User: The target is a PIN domain-containing protein from Cyanobacteriota, and the binder is a nanobody. Each chain is numbered sequentially from its first residue.
Target sequence: MKVVLDTNIFISGWLWDGRPDQILKLGEIGEINVCASEELLTELAITLSQKKFKLKLQSWGFEVHNLMDGIRNSVEIYSIPKRYFPELRDPNDGIILATAIASQADYIITGDRDLLTLENYENIPILTAIDFLNIYFPGI
Starting binder sequence: QVQLQESGGGLVQPGGSLRLSCAASGDISKYNSLGWYRQSPGKQRELVATIFSDGSTYHVYSVKGRFTISRENAKNAWYLQMNSLKPEDTGVYYCHAGRFFGISSWGQGTQVTVSS

In silico complex, binder last:
């Protein structure tokens, strides 16, 4: 099962031990394959470089690049075409859709309301972490 | 930074038991998954079992019911109890500490050999 995660799912699961950590656990044990693109990983690195996230990583003895190197070794990275999504207000949401299309992902997992309002894109369902877990991994 | 050391490997007869131990040098609170992997000759390293910081565990199907992962936070250690050992369990066992895709530390490995 191939999934694309928005950057907030990664950040919440890594830093705060919240509900999104269940998604990351599934990736770690191989129940899902996490798919990304260089553009998505660039957005994630920029977000992690914000002061509050950077300070949290540094308290553990890491820099942002340490975390990004581990992610690159753990996800499937796809090339995406340059593409405009007129339905979307935020260009970073377009990167998530393009990554899902290029990887032939089974699901997009996000908390972004603009993406969730689409419900799906090109037959790829867009779900919250909670809805995904309740449907496919209800015993978690 | 954190160094991991396995112990408890060896030669054992089929049906026997071994207990692997992993001791960590340093603070492991930054890791939220502690685990064991194994590598048989000519094969890739595979996950055997993991224990997460919330106490939940995962065991691959081939060892479920025979192997049990556990941790002892006061000792910076985690363990793999291996019961009902089979020749197919033969391999090098590595302990692992990680934080969801991000950071990994690996032990150097301990040999487990199951044969008559």
């Amino acid at each position: 099962m191939k999934v694309v995660l928005d950057t907030n799912i990664f950040i919440s699961g890594w830093l705060w031990d919240g509900r999104p950590d269940q998604i990351l656990k599934l990736g770690e044990i191989g129940e899902i394959n996490v798919c990304a693109s260089e553009e998505l990983l660039t957005e994630l690195a920029i977000t992690l470089s914000q002061k509050k996230f950077k300070l949290k990583l540094q308290s553990w003895g890491f820099e942002v690049h340490n975390l990004m190197d581990g992610i690159r070794n753990s996800v499937e990275i796809y090339s995406i075409p340059k593409r405009y999504f007129p339905e979307l207000r935020d260009p970073n949401d377009g990167i998530i859709l393009a990554t899902a299309i290029a990887s032939q992902a089974d699901y997009i997992i996000t908390g972004d309301r603009d993406l969730l309002t689409l419900e799906n894109y090109e037959n790829i369902p867009i779900l919250t972490a909670i809805d995904f877990l309740n449907i496919y991994f209800p015993g978690i | 930074q954190v160094q991991l050391q396995e112990s408890g490997g060896g030669l054992v007869q089929p049906g026997g038991s071994l207990r692997l131990s992993c001791a960590a040098s340093g603070d492991i609170s930054k890791y939220n998954s502690l685990g064991w992997y194994r590598q048989s000759p000519g094969k890739q390293r595979e996950l055997v079992a993991t224990i997460f910081s919330d106490g939940s565990t995962y065991h691959v199907y081939s060892v479920k019911g025979r192997f049990t992962i556990s941790r002892e936070n006061a000792k910076n250690a985690w363990y793999l109890q291996m019961n009902s050992l089979k020749p197919e369990d033969t391999g090098v066992y590595y302990c692992h500490a990680g934080r969801f895709f991000g950071i990994s530390s690996w032990g150097q490995g301990t040999q487990v050999t199951v044969s008559s």
All that follows rests on computed complex structures and on how well their interfaces rate, not on laboratory measurement. What happens to binding in the K30F + D54W + H96K + F100Q mutant?

Advisor: It is predicted to go down, so the starting design remains the best design so far. In that design the binder's K30, in the first binding loop, lies against the target's W60 and F62. D54, in the second loop, forms a salt bridge with K25. F100, in the third, packs among G13, W14, D21, L24 and K25, while H96 has no steady contact. The mutant gives no pose that can be trusted, so its new contacts can't be read. One likely factor is that D54W removes the charge that pairs with K25, but the four replacements can't be separated.

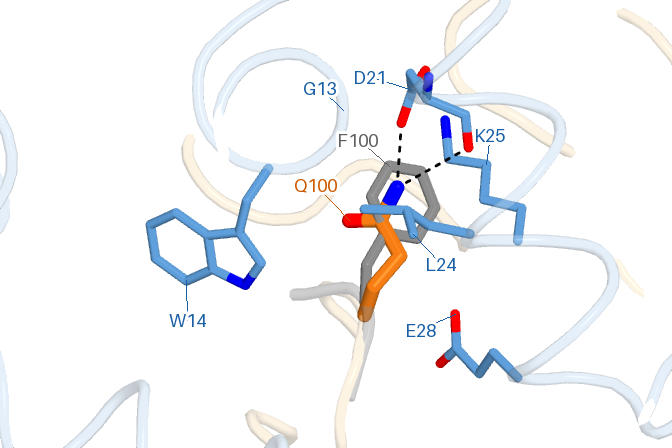
Close-up of F100Q, with the old side chain gray, the new one orange and target residues including G13, W14, L24 and K25 blue. These views use one predicted model apiece and draw its polar contacts as dashes; the discussion ignores those that don't recur across predictions.

User: How does T57A + G98S change affinity for the target?

Advisor: It probably raises it, according to the model, and both replacements are carried forward. Position 57 is in the second loop and 98 in the third, and neither has a steady contact beforehand. Afterwards A57 just reaches G139 and I140, and S98 just reaches K25 and E28. The larger change is a shift of the whole pose: S33 and T50 now pack on K25 and F52 on Q22, while S33 loses its hydrogen bond to E28 and F52 its packing on I29. These small contacts don't fully explain the gain, and the pair can't be split.

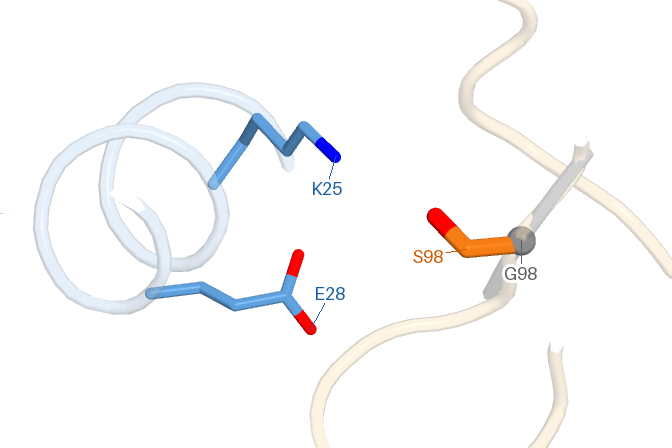
Close-up of G98S near the target's K25 and E28, with the old binder laid onto the new pose.

User: Could I trouble you to assess whether G102E turns the best design so far into a better or a worse binder?

Advisor: A better binder, by prediction, and E102 is kept. This third-loop position has only a glancing contact with the target's F62 as glycine; as glutamate it packs on F62. The likely reason is simply size, since glycine has no side chain to offer. There is a cost nearby: R99 loses its packing on W14 and its hydrogen bond to that residue's backbone, and F101 loses L24. N32 gains packing on D21. As the only replacement here, G102E accounts for the result.

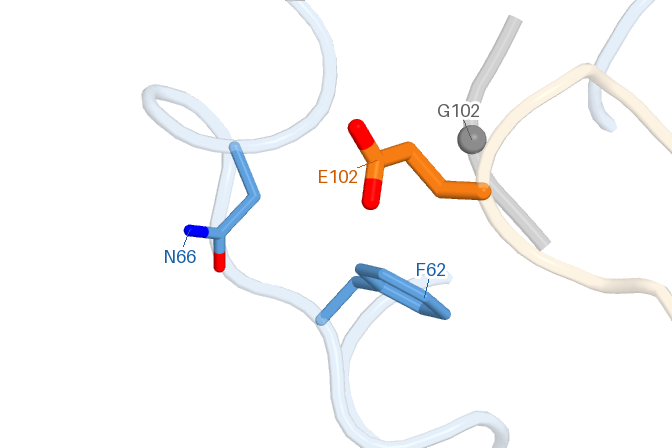
Close-up of G102E with the target's F62 and N66.

User: What happens to binding in the N32E + Y58R mutant?

Advisor: It is expected to fall a long way, and the best design so far is unchanged. N32, in the first loop, hydrogen-bonds to the target's D21 and packs on it. Y58, in the second, packs on L26, I29, E31 and I140 and hydrogen-bonds to E31. With both replaced, the model no longer settles on a pose. N32E probably sets one negative charge against another at D21, though Y58R may do as much harm.

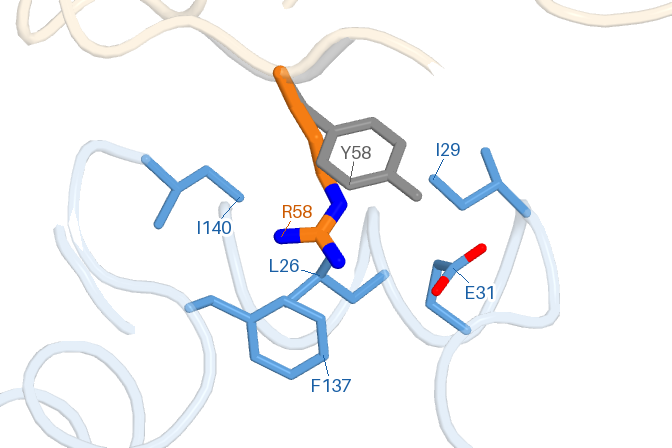
Close-up of Y58R, laid onto the earlier design's pose, with the target's L26, I29, E31, F137 and I140.

User: How does N32Y + F100E change affinity for the target?

Advisor: It probably lowers it, and the modelled drop is large, so neither replacement is kept. N32 again gives up its place beside D21, this time to a much bulkier side chain. F100, in the third loop, packs on the target's W14. F100E likely suits that spot badly, because it puts a charge where a nonpolar ring met tryptophan. The complex is not predicted with confidence, so the share of each replacement stays unknown.

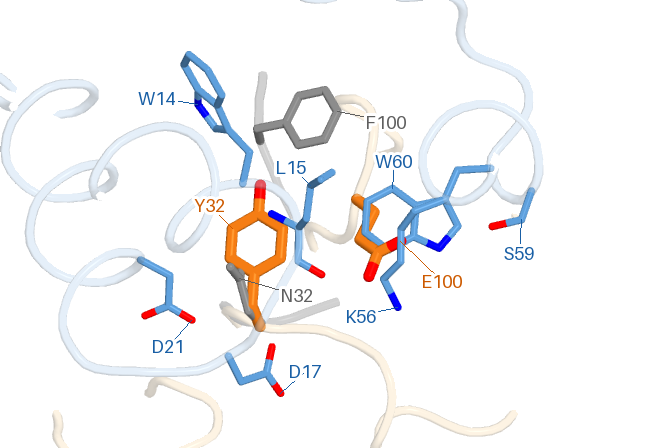
Close-up of N32Y and F100E, laid onto the earlier design's pose, with target residues including W14, D21 and W60.

User: Could I trouble you to assess whether N32I + E102W turns the best design so far into a better or a worse binder?

Advisor: A much worse binder, the predictions say, and the design stays as it was. N32I replaces a small polar residue beside D21 with a bulkier greasy one. E102W replaces the glutamate that packs on F62 with a large aromatic. Tryptophan might seem a natural partner for F62, yet no dependable pose emerges. The contacts don't show which replacement is to blame, or why.

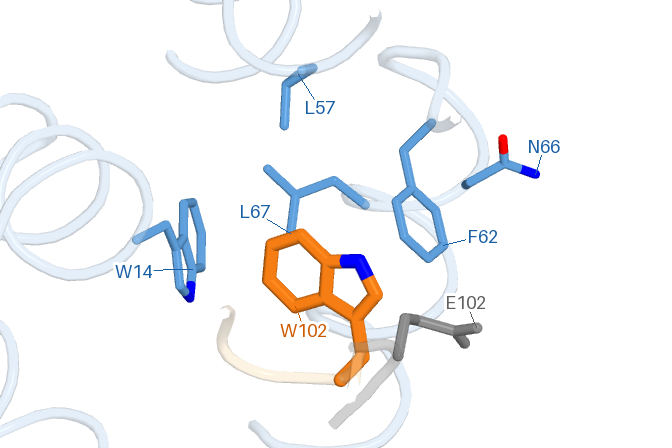
Close-up of E102W, laid onto the earlier design's pose, with target residues including W14, F62 and L67.

User: What happens to binding in the T50D + S98L + R99V + F101N mutant?

Advisor: It is predicted to drop sharply, and nothing is carried forward. Before the change, T50 packs on the target's K25 and S98 hydrogen-bonds to it. R99 forms a salt bridge with D17 and packs on W60, and F101 packs on L67, G70 and I71. The mutant's pose is too uncertain to read. R99V probably matters, since valine has no charge to pair with D17, but four replacements at once leave the cause open.

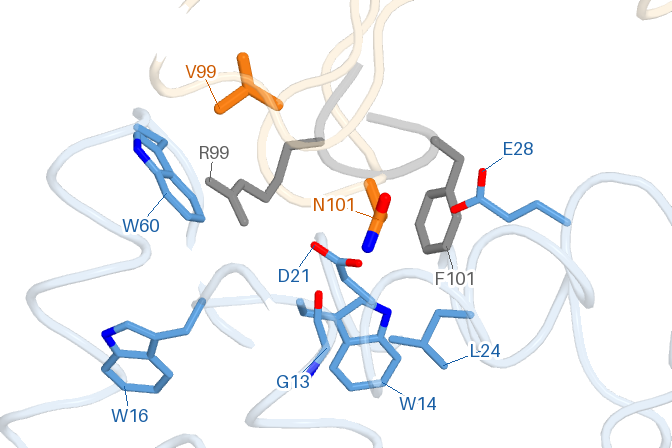
Close-up of R99V and F101N, laid onto the earlier design's pose, with target residues including W14, L24, E28 and W60.

User: How does Y58L + I103L change affinity for the target?

Advisor: It probably lowers it, in the model's view, so the best design so far stands. Here the pose is readable. Y58 packs on L26, I29, E31 and I140 and hydrogen-bonds to E31; L58 keeps only L26. I103, in the third loop, packs on W60 and F62, and L103 keeps only F62. R99 gains contacts with W14, and F101 packs on S74, without making up the difference. A likely reason is that leucine lacks both tyrosine's reach and its hydroxyl.

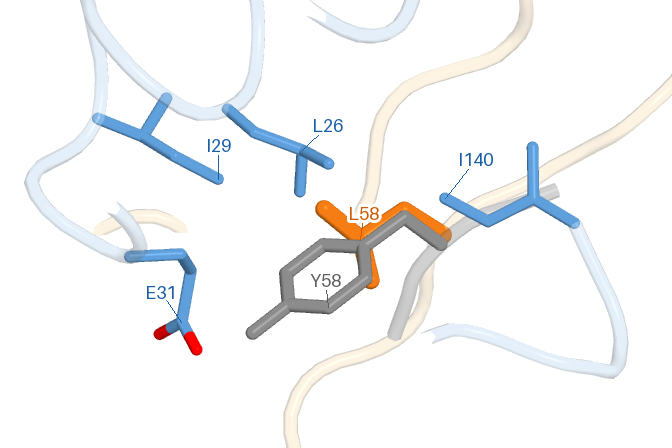
Close-up of Y58L with the target's L26, I29, E31 and I140.

User: Could I trouble you to assess whether F52L + S53G + Y58F + F100R turns the best design so far into a better or a worse binder?

Advisor: A far worse binder, as computed, and all four replacements are dropped. Three sit in the second loop: F52 packs on Q22, K25 and I140, S53 hydrogen-bonds to D17, and Y58 hydrogen-bonds to E31. F100, in the third, packs on W14. No reliable pose remains. S53G likely costs something, as glycine has no side chain to hold D17, but this mutant can't say how much each position contributes.

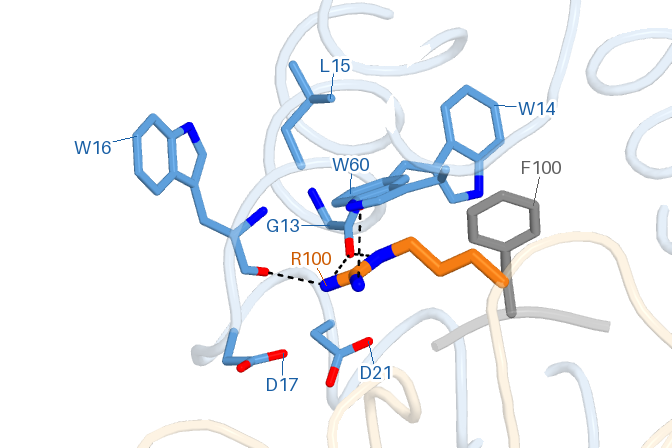
Close-up of F100R with target residues including G13, W14, D17, D21 and W60.

User: What happens to binding in the N32A + L34A + F100P + S104G mutant?

Advisor: It is predicted to go up, and all four replacements join the best design so far. A32 still packs on D21, although the hydrogen bond is gone. P100 trades packing on W14 for packing on D21 and L24, plus a hydrogen bond from its own backbone to W14. Positions 34 and 104 have no steady contact before or after. Elsewhere, Y37 now hydrogen-bonds to K25, and R99 to the backbones of G13 and W14, while S33 loses K25 and I103 loses W60 and F62. The extra hydrogen bonds probably help, but no single replacement can claim the gain.

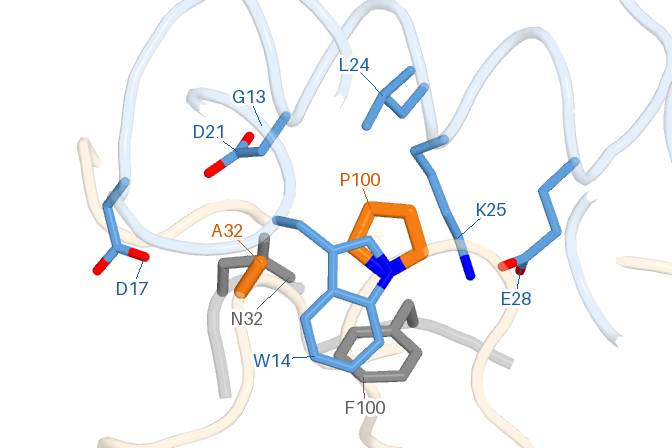
Close-up of N32A and F100P with target residues including W14, D21, L24 and K25.

User: How does K30G + A32N + S56G + E102G change affinity for the target?

Advisor: It probably lowers it, by the model's estimate, and the design is left alone. N32 does regain a hydrogen bond to D21 and adds one to the backbone of G13. Against that, G30 barely reaches W60, S56G gives up a hydrogen bond to Q22, and E102G gives up packing on W14 and F62, gaining only a backbone hydrogen bond to E28. R99 also loses its hydrogen bonds to the backbones of G13 and W16. Three side chains cut back to glycine likely outweigh what N32 brings.

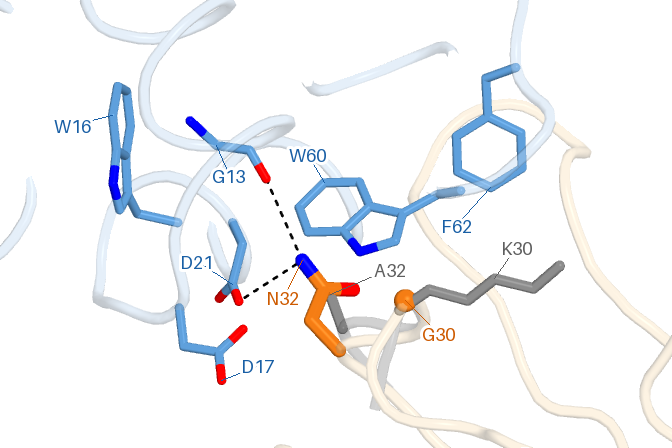
Close-up of K30G and A32N with target residues including G13, D21, W60 and F62.

User: Could I trouble you to assess whether T50R + F101Y turns the best design so far into a better or a worse binder?

Advisor: A far worse one, according to the predictions, so both are discarded. T50 packs on K25. F101 is set among L24, E28, G70, I71 and S74, and its backbone hydrogen-bonds to E28. The mutant yields no trustworthy pose. T50R probably brings a positive charge up against the positively charged K25, yet the hydroxyl added by F101Y could be just as unwelcome.

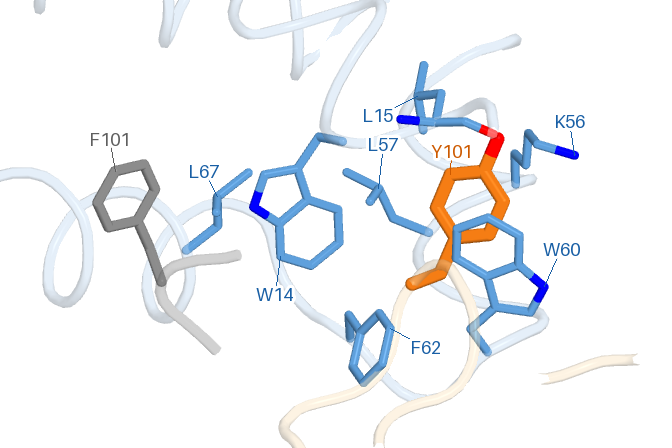
Close-up of F101Y, laid onto the earlier design's pose, with target residues including W14, W60, F62 and L67.

User: What happens to binding in the Y31F + T50P + A57I + F101K mutant?

Advisor: It is expected to fall steeply, and the best design so far holds. Y31 has no steady contact and A57 only a faint one with G139 and I140, so the more exposed risks are T50, against K25, and F101, among L24, G70 and I71. F101K likely puts a charge where a nonpolar ring was buried. Since the model finds no firm pose, that remains a guess about one replacement in four.

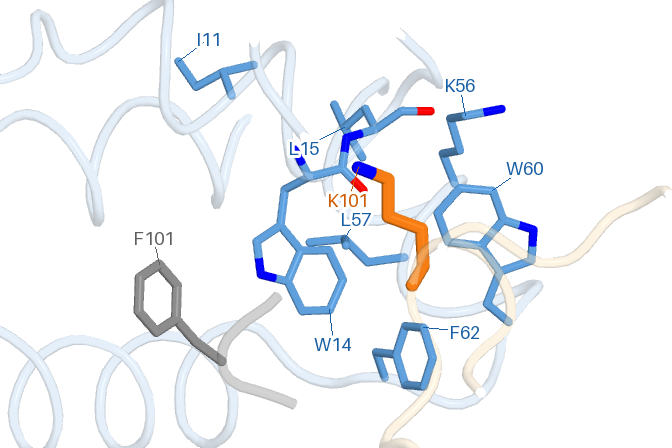
Close-up of F101K, laid onto the earlier design's pose, with target residues including I11, W14, W60 and F62.

User: How does F52L on its own change affinity for the target?

Advisor: It probably lowers it, and by a wide margin in the model. F52 packs on Q22, K25 and I140 from the second loop. Leucine is also nonpolar, but it is smaller and has no aromatic ring, which is the likely reason it can't stand in. The confident pose disappears with this one replacement, so F52 is restored and the loss is clearly tied to it.

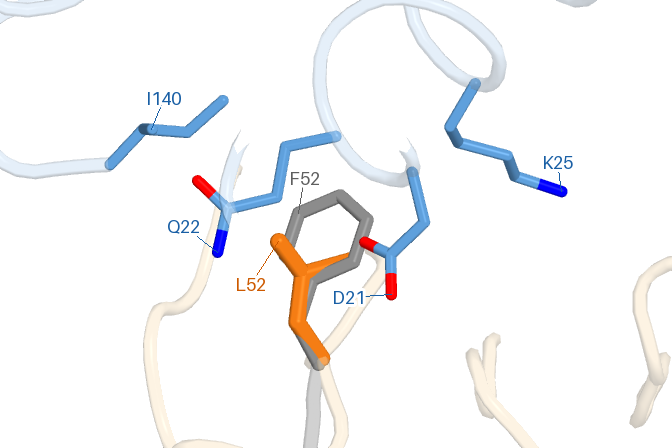
Close-up of F52L, laid onto the earlier design's pose, with the target's D21, Q22, K25 and I140.

User: Could I trouble you to assess whether R99H turns the best design so far into a better or a worse binder?

Advisor: A far worse binder, as modelled, and R99 stays. This third-loop arginine does more than any other side chain here: it hydrogen-bonds to the backbones of G13, W14 and W16, packs on W14, W60 and F62, and forms a salt bridge with D17. Histidine is shorter and usually carries little charge, so it probably can't cover all of that. No other residue changes, so the predicted collapse belongs to this position.

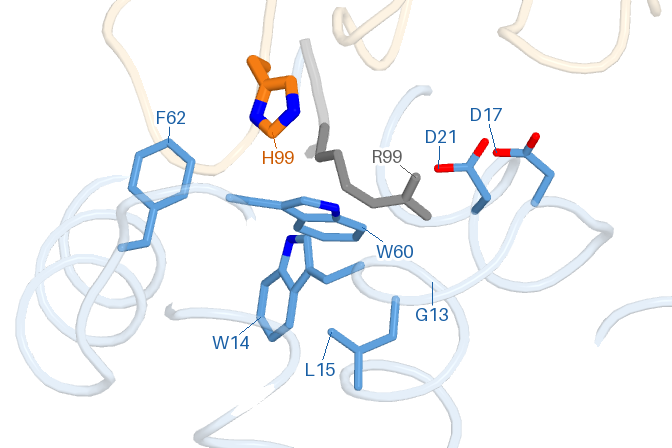
Close-up of R99H with target residues including G13, W14, D17, W60 and F62.

User: What happens to binding in the F52Y mutant?

Advisor: It is predicted to drop a long way, and F52 is kept. Tyrosine preserves the ring that packs on Q22, K25 and I140 and adds only a hydroxyl, yet the model loses its grip on the pose. The added polar group is probably poorly accommodated there. The old contacts alone wouldn't have foretold so large an effect.

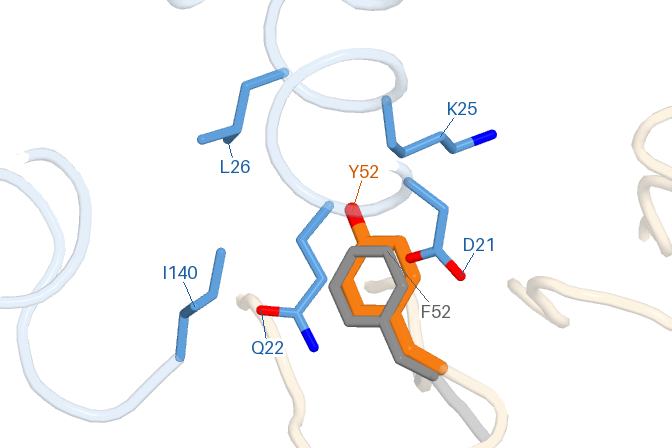
Close-up of F52Y, laid onto the earlier design's pose, with target residues including Q22, K25, L26 and I140.

User: How does T50V change affinity for the target?

Advisor: It probably leaves it unchanged, on the model's reckoning, and T50 stays in the best design so far. The threonine packs on K25, and V50 touches it only lightly. The two side chains are close in size and shape, which likely explains why so little happens.

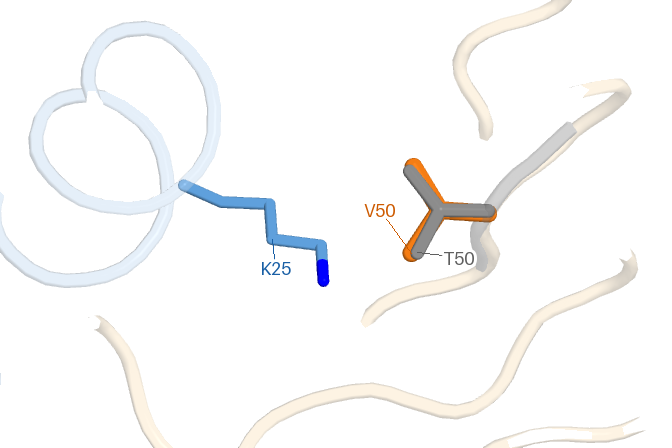
Close-up of T50V with the target's K25.

User: Could I trouble you to assess whether K30G + R99K turns the best design so far into a better or a worse binder?

Advisor: A much worse binder, by prediction, and neither replacement is adopted. K99 still packs on W14, W60 and F62 and hydrogen-bonds to the backbone of W14, but it loses the hydrogen bonds to G13 and W16 and the salt bridge with D17. G30 has only a faint contact with W60. Y58 also loses F137, and P100 loses D21. Lysine keeps the positive charge, so charge alone is probably not enough at 99, though K30G may add to the damage.

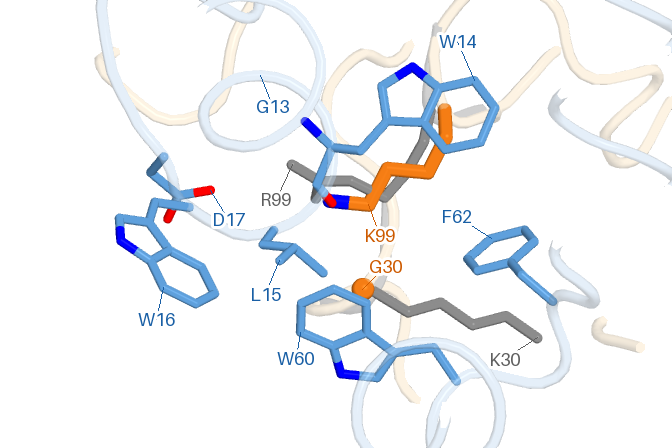
Close-up of K30G and R99K with target residues including G13, W14, W16, D17 and W60.

User: Which design comes out best overall?

Advisor: The one carrying T57A, G98S, G102E, N32A, L34A, F100P and S104G, which is predicted to bind far better than the start.
Final binder sequence: QVQLQESGGGLVQPGGSLRLSCAASGDISKYASAGWYRQSPGKQRELVATIFSDGSAYHVYSVKGRFTISRENAKNAWYLQMNSLKPEDTGVYYCHASRPFEIGSWGQGTQVTVSS

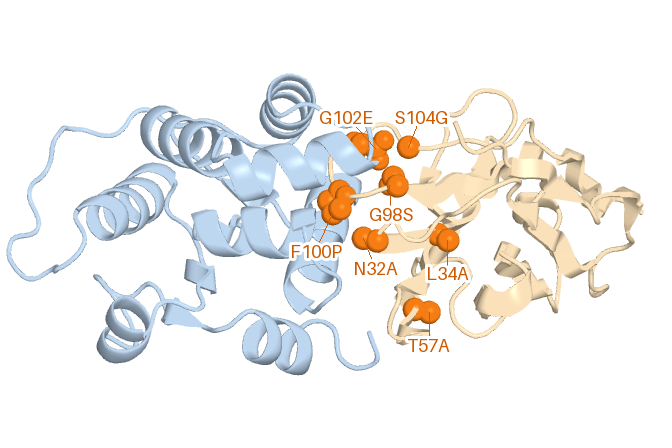
The whole final complex, with the target pale blue, the binder pale orange and the side chains that differ from the start shown as orange spheres.

User: So what does this target want from a binder?

Advisor: The predictions favor an arginine at 99 above all, reaching D17 and the backbones of G13, W14 and W16. Histidine fails there alone, and lysine and valine fail in company. They favor phenylalanine at 52, against Q22, K25 and I140, where leucine and tyrosine each fail alone.

Other positions carry more doubt, because their replacements came in groups. Phenylalanine at 101 looks right for the nonpolar patch around L24, G70 and I71, since every mutant that changes it does far worse. Tyrosine at 58 looks valuable for its packing on L26, I29 and I140 and its hydrogen bond to E31. At 100, nonpolar proline appears in a better design, while glutamine, glutamate and arginine appear only in worse ones. At 32, beside D21, small alanine sits in the best design, and glutamate, tyrosine and isoleucine appear only in failures.

Glutamate at 102 beats glycine on its own, by packing near F62. Position 50 accepts threonine or valine equally; aspartate, arginine and proline appear there only in failed groups. Best avoided, then, are any trimming of R99, any change to F52, and charged or polar side chains where the binder meets the target's nonpolar surface.